# Nanobody changes against a carboxypeptidase regulatory-like domain protein

The surface this nanobody covers is made mostly of β-strands, with some adjoining loop, and mixes charged, polar and hydrophobic side chains. It belongs to a carboxypeptidase regulatory-like domain-containing protein from Pseudomonadota.

Target sequence: MSTPKRPLFCALTVSALLLTPMSSMGESALTTQGSASASLQLRIIIPPVMRVMENSHPQLLDTSVGGEASAEQRLVVQSNMKRGFCVSLRRAAPQLGAWDLQTTPQSGVQLSALPDGYRVCGTRPGHYTLVLQHRFAISERHIEALRWPVQTDISAI

Starting nanobody: EVQLLESGGGEVQPGGSLRLSCAASGFTVSNNWMSWYRQAPGKQREWVSYISRRGETAYAESVKGRFTISRDNAKNTLYLQMSSLRAEDTAVYYCAKAVWDVAFTDNGRYNGVWGQGTLVTVKP

Every structure here is predicted, and every effect comes from comparing modelled interfaces rather than from measurement. Residues are numbered sequentially along each chain, not by an antibody scheme. Each mutant is built on and compared with the best design so far, called the working design.

## W100L

What happens when leucine replaces Trp100 in the binder's CDR3? The change is predicted to weaken binding. Neither the start nor the mutant can be placed reliably on the target, so contacts cannot explain why.

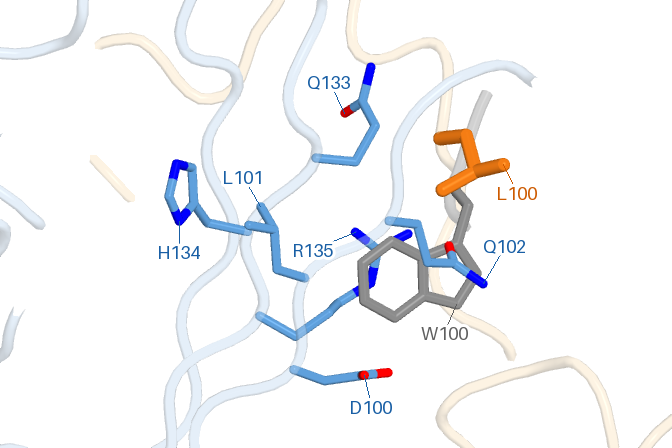
W100L near target Asp100, Gln102, Gln133 and Arg135, with the old side chain gray, the new one orange and target residues blue. In every panel, a dashed line is a polar contact in that particular model; the discussion ignores those that don't recur across predictions.

## S35N+R109S

How does the binder fare with asparagine at 35 in CDR1 and serine at 109 in CDR3? The pair is expected to reduce affinity. The binding mode remains uncertain, and neither change can be blamed alone.

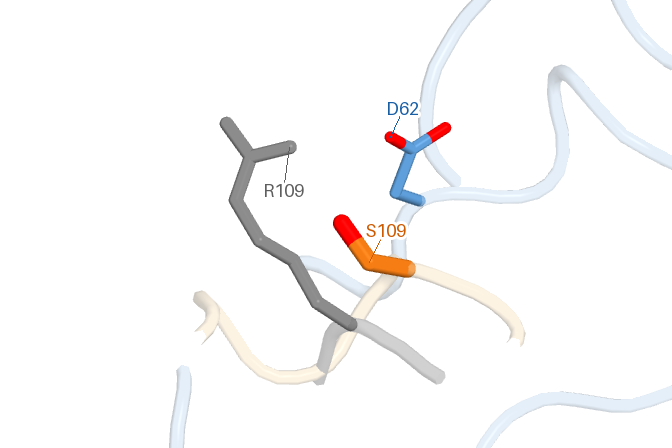
R109S beside target Asp62.

## F104L

Does it matter if CDR3's Phe104 becomes leucine? Predicted binding stays about the same. There is still no dependable complex to interpret, and the start remains the working design.

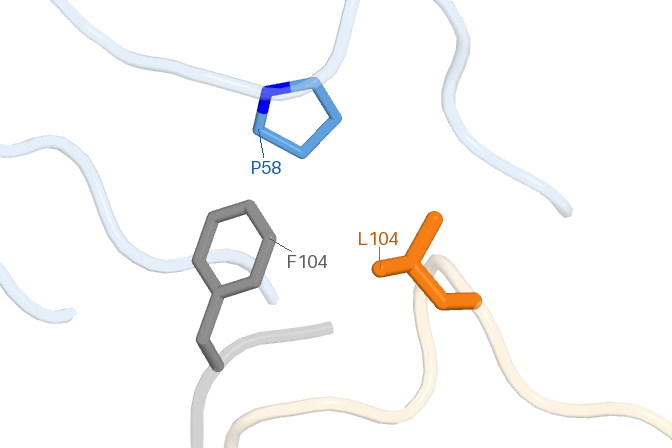
F104L near target Pro58, with the old binder laid onto the new pose.

## W33Y

What follows from exchanging CDR1's Trp33 for tyrosine? The exchange is computed to be unfavorable. The larger ring system may matter, but no trustworthy contacts are available to confirm this.

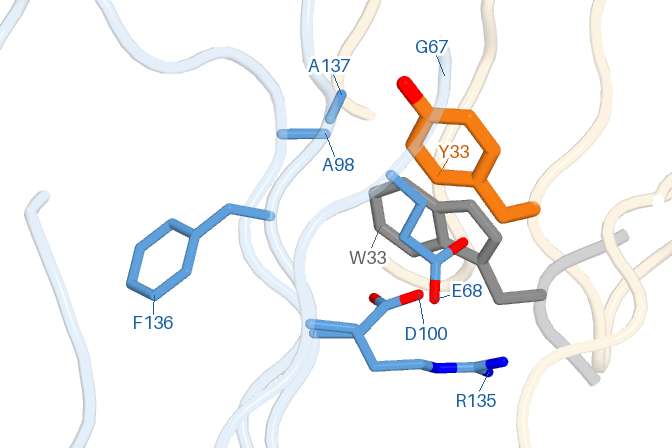
W33Y among target Glu68, Ala98, Asp100, Arg135 and Phe136.

## N107R

What does arginine do in place of CDR3's Asn107? It is predicted to strengthen binding and enters the working design. The binder now takes a well-defined position, with Arg107 against target Leu60. Arginine's long hydrocarbon stem may suit that leucine better than a short, polar asparagine does.

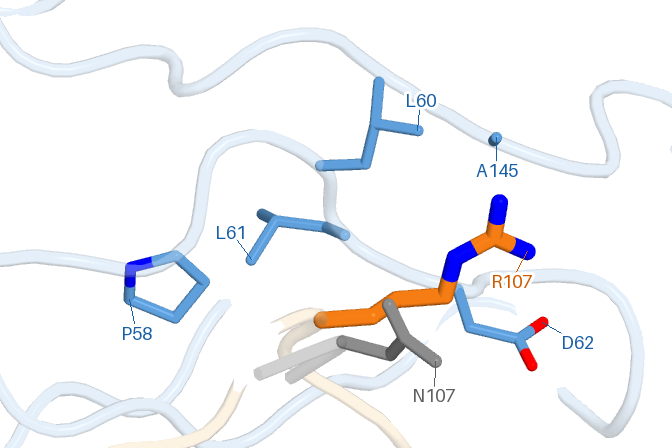
N107R near target Pro58, Leu60 and Asp62.

## R109Q+Y110K

What if CDR3 takes glutamine at 109 and lysine at 110? Affinity is expected to fall sharply. In the working design, Arg109 pairs its backbone with that of target Ser70, and Tyr110 rests on target Glu68 and Arg135. The mutant has no reliable placement. Swapping a ring for a positive charge beside target Arg135 could be costly, though the changes are not separated.

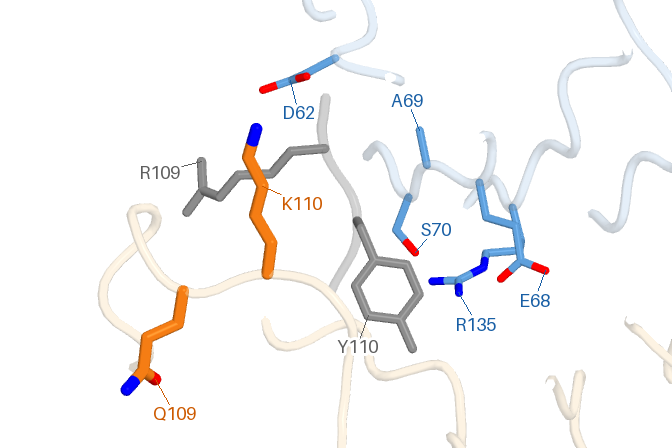
R109Q+Y110K laid onto the earlier pose, near target Asp62, Glu68, Ser70 and Arg135.

## W100S+Y110F

How do serine at 100 and phenylalanine at 110 affect CDR3? Together they are computed to be favorable, and both are carried forward.

Binder Trp100 lies across target Asp100, Gln102 and Gln133 through Arg135, whereas Ser100 touches just Gln133 and hydrogen-bonds to it. Binder Phe110 keeps the contact with target Glu68 but leaves Arg135. In the framework, Tyr37 meets target Glu68 and Trp47 engages target Val65 and Gly67. Binder Trp33 stops packing against target Glu68, and binder Tyr50 loses a hydrogen bond to target Ala98. The interface seems to resettle, and neither change earns sole credit. Given W100L, simply shrinking position 100 is an unlikely explanation.

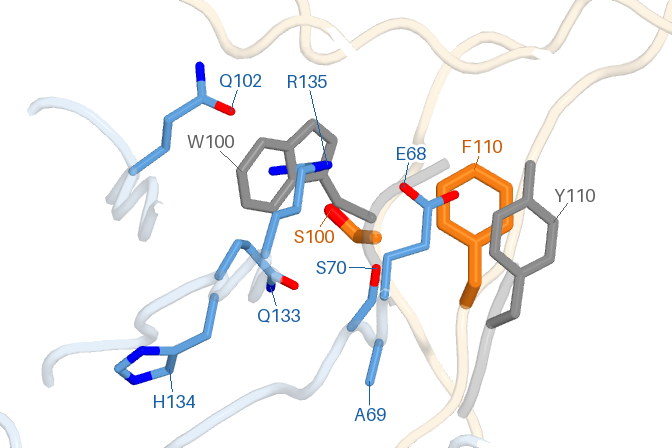
W100S+Y110F with target Glu68, Gln102, Gln133 and Arg135.

## V102P

What is the effect of proline at CDR3's Val102? It is expected to enhance affinity and is kept. Valine has no consistent partner, and proline only grazes target Glu72. Elsewhere, hydrogen bonds appear from binder Asn31, Arg53 and Val99 to target Gln102, Leu101 and Ser70, respectively. Binder Trp47 lets go of target Val65 and Gly67, and binder Ser100 no longer packs against target Gln133. Proline restricts the backbone, so it may act by shaping the loop.

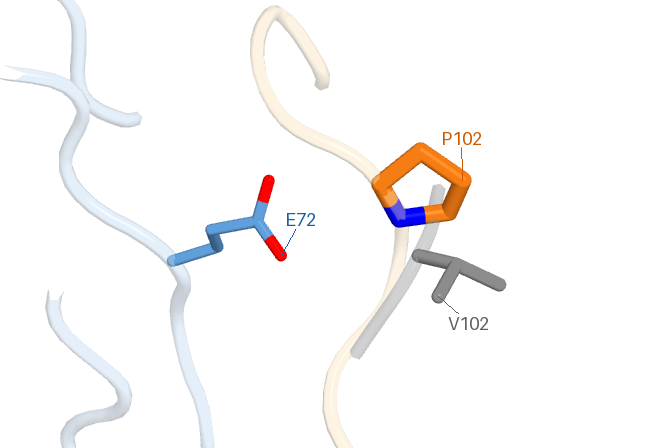
V102P beside target Glu72.

## F104L on the V102P design

How does leucine at 104 behave in the current CDR3? Here it is predicted to weaken binding. Binder Phe104 has no persistent contact, and leucine merely brushes target Ser56 and Glu72. Backbone hydrogen bonds from binder Asn31, Arg53 and Ala98 disappear, although binder Trp47 regains its loop contacts and Arg53 forms a salt bridge with target Asp100. The cost therefore looks indirect.

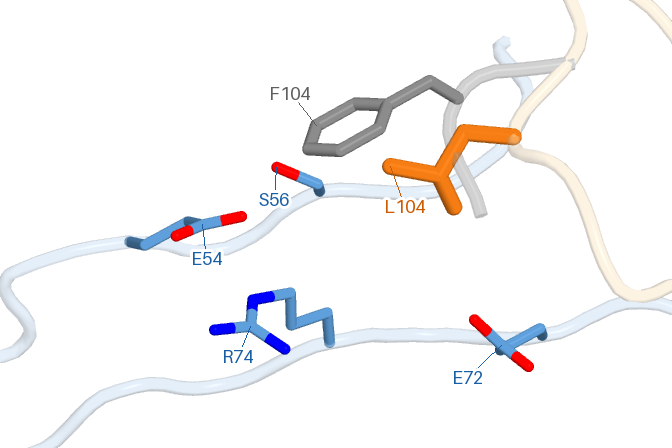
F104L with target Glu54, Ser56, Glu72 and Arg74.

## R53K

What happens when CDR2's Arg53 becomes lysine? The change is computed to be strongly unfavorable. Arginine lies against target Asp100 and Gln102 and hydrogen-bonds to the backbone of target Leu101. Lysine retains only the bond from its own backbone to target Asp100. Binder Ser100 also loses its bond to target Gln133, and binder Glu61 approaches the like-charged target Glu140. Positive charge alone seems insufficient, which points to arginine's flat, hydrogen-bonding guanidinium group.

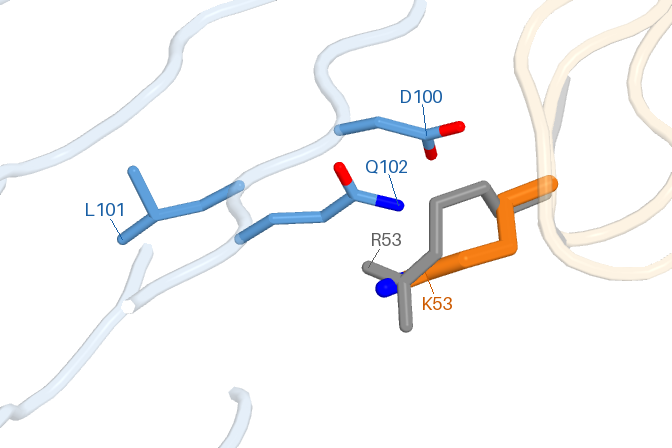
R53K with target Asp100, Leu101 and Gln102.

## R54W

How does tryptophan fare at the neighboring binder residue, Arg54? A large loss of affinity is predicted. Arginine hydrogen-bonds to target Tyr118, while the mutant cannot be positioned with confidence. A rigid, bulky ring probably cannot reproduce that long polar reach.

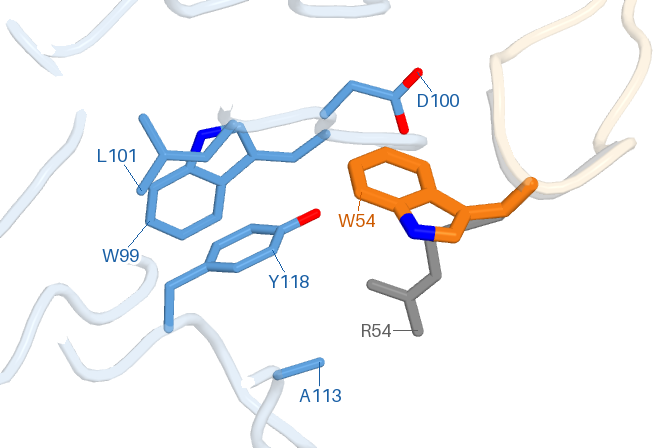
R54W laid onto the earlier pose, near target Trp99, Ala113 and Tyr118.

## S35R+R53Q

What results from arginine at 35 in CDR1 with glutamine at 53 in CDR2? The combination is expected to reduce affinity greatly, and the binding mode becomes uncertain. It removes both the serine that hydrogen-bonds to target Glu68 and the arginine that engages target Asp100 through Gln102. Either loss could be responsible.

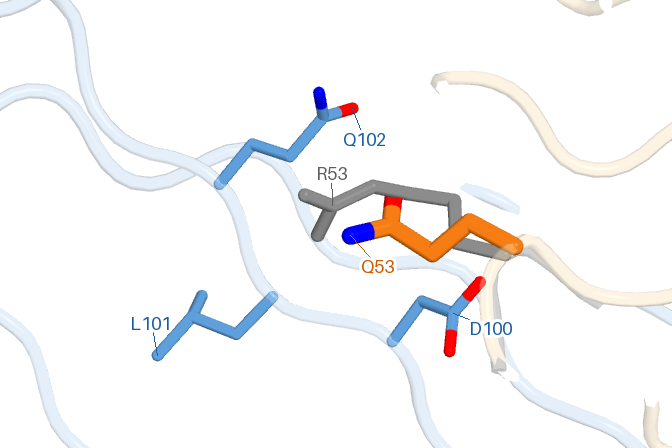
R53Q laid onto the earlier pose, with target Asp100, Leu101 and Gln102.

## S52K

What does lysine do at CDR2's Ser52? It is predicted to weaken binding severely. Serine only skims target Asp100, and the mutant has no dependable orientation. Although lysine could in principle pair with that acid, there may be no room for it.

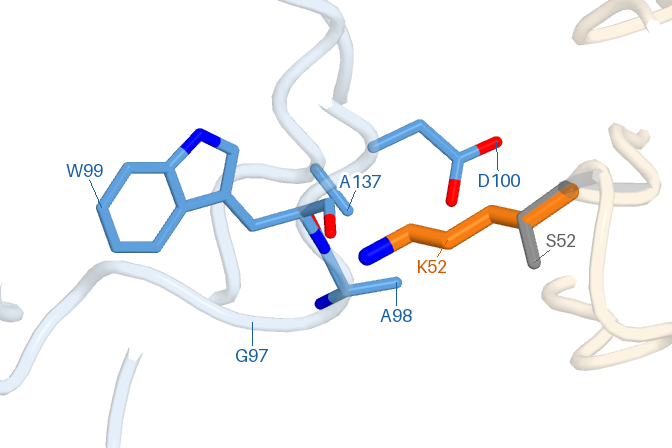
S52K laid onto the earlier pose, near target Ala98, Trp99 and Asp100.

## A58G

What if CDR2's Ala58 becomes glycine? This is computed to be favorable and joins the working design. Neither residue holds a contact with the target. However, binder Trp47 recovers its backbone bond with target Val65 and its packing against Gly67, and binder Arg109 gains a salt bridge with target Asp62. Binder Val99 loses its bond to target Ser70. Glycine's flexibility or smaller size may let nearby residues settle differently.

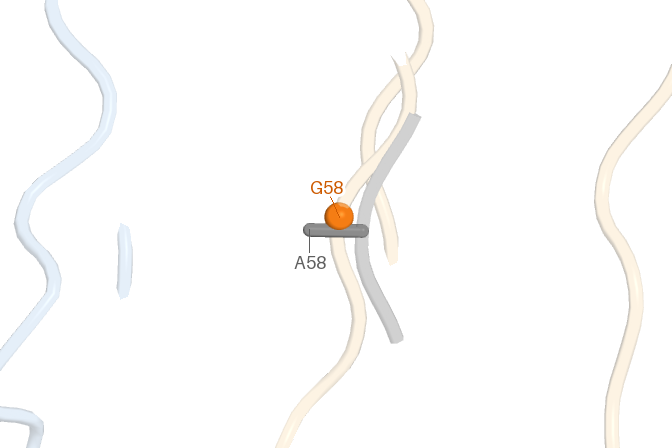
A58G, with no target residue close enough to be drawn.

## Y50L

How does leucine compare with CDR2's Tyr50? It is expected to reduce affinity. Tyrosine covers target Ala98 and Ala137, while leucine touches target Glu68 and Ala137. Binder Trp33 and Glu56 gain contacts with target Trp99 and Arg91, but CDR3 loses links to target Gln133, Leu60 and Asp62. The ring may help seat the whole binder.

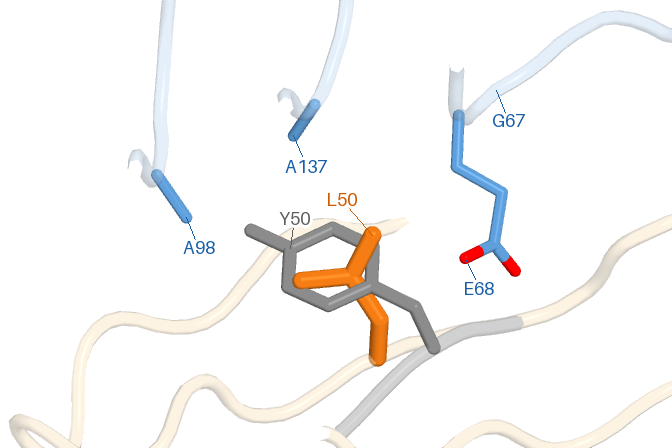
Y50L with target Glu68, Ala98 and Ala137.

## F110P

What is the effect of proline at CDR3's Phe110? Modelled binding weakens greatly. Phenylalanine leans on target Glu68, whereas proline makes only glancing contact with target Ser70 and Arg135. Besides removing the ring, proline may distort the adjacent stretch of binder backbone that pairs with the target.

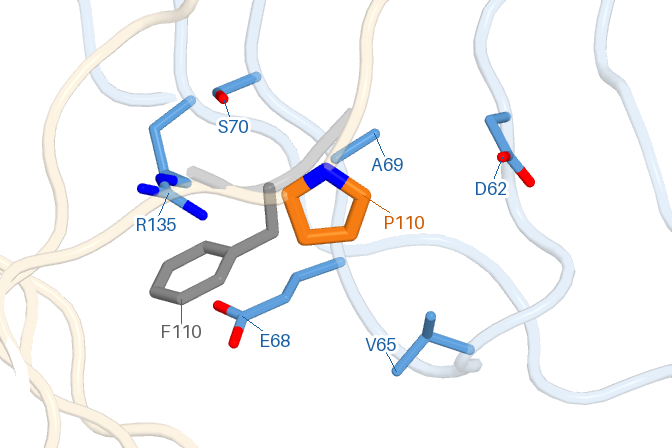
F110P among target Glu68, Ser70 and Arg135.

## S35G

What if CDR1's Ser35 becomes glycine? The result is computed to be highly unfavorable, with no reliable complex. Glycine lacks the hydroxyl that bonds to target Glu68. Because this change comes alone, it suggests that the bond matters, though added backbone flexibility may contribute.

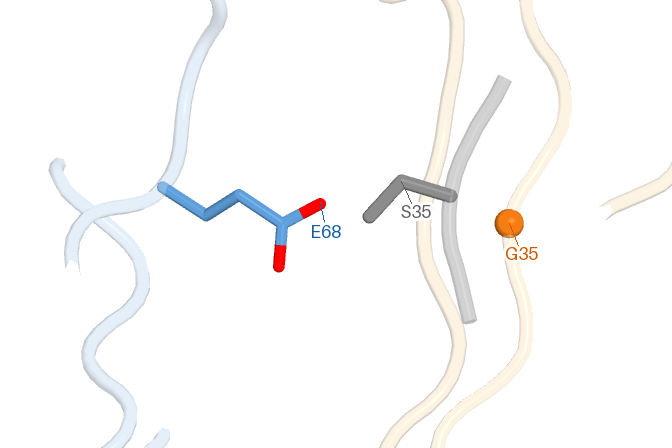
S35G beside target Glu68.

## R53Y+D101G

How does the binder respond to tyrosine at 53 in CDR2 and glycine at 101 in CDR3? The pair is predicted to weaken binding substantially, leaving its placement unresolved. Binder Arg53 packs against target Asp100 and Gln102, while binder Asp101 scarcely reaches target Glu72. R53K makes the lost arginine a plausible cause, but this mutant does not isolate it.

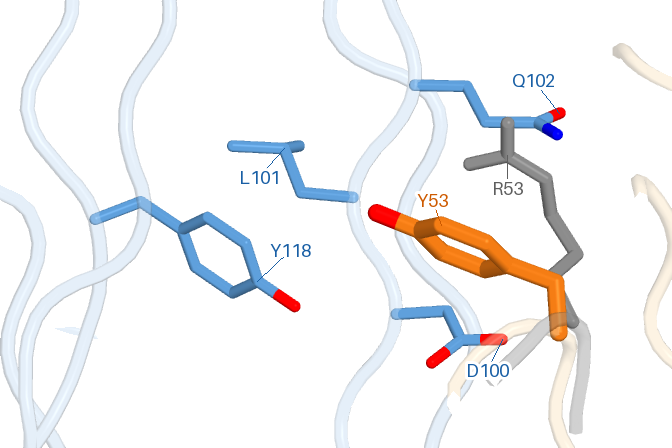
R53Y near target Asp100, Gln102 and Tyr118.

## A58G+W100S+V102P+N107R+Y110F

The best design of the series carries these five changes. Its interface is modelled with confidence, and it is predicted to bind far more strongly than the start.

Final nanobody: EVQLLESGGGEVQPGGSLRLSCAASGFTVSNNWMSWYRQAPGKQREWVSYISRRGETGYAESVKGRFTISRDNAKNTLYLQMSSLRAEDTAVYYCAKAVSDPAFTDRGRFNGVWGQGTLVTVKP

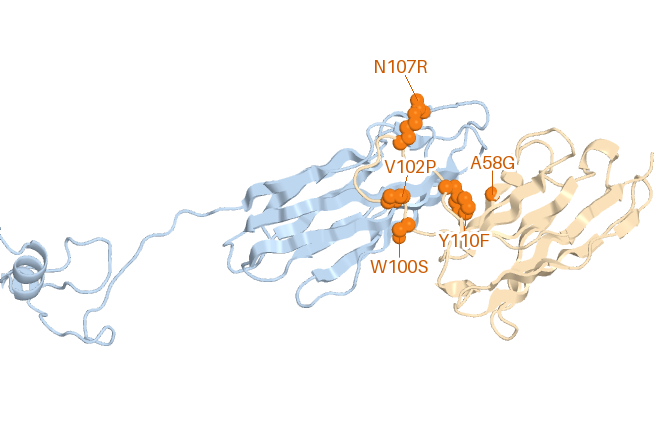
The whole final complex, with the target pale blue, the binder pale orange and side chains that differ from the start as orange spheres.

## What this target wants from a binder

The predictions favor surrounding target Glu68 with hydrogen-bond donors and aromatic rings. Binder Trp33, Ser35, Tyr37 and Trp47 all bond to it, and binder Phe110 packs against it. Next to this cluster, the rings of binder Trp33 and Tyr50 cover target Ala98 and Ala137.

In CDR2, the models prefer arginine at 53, against target Asp100 and Gln102, and at 54, reaching target Trp99 and Tyr118. In CDR3, binder residues 106, 108 and 109 pair backbone to backbone with the target, while Arg107 rests on target Leu60 and Arg109 forms a salt bridge with target Asp62. Binder Ser100, tested only together with Phe110, supplies a hydrogen bond to target Gln133. Binder Gly58 and Pro102 appear to help indirectly.

The predictions disfavor replacing the binder's Ser35 or Arg53, even with lysine at 53, and placing lysine at 52, tryptophan at 54 or proline at 110. Once the interface is established, they also favor aromatic rings over leucine at binder positions 50 and 104.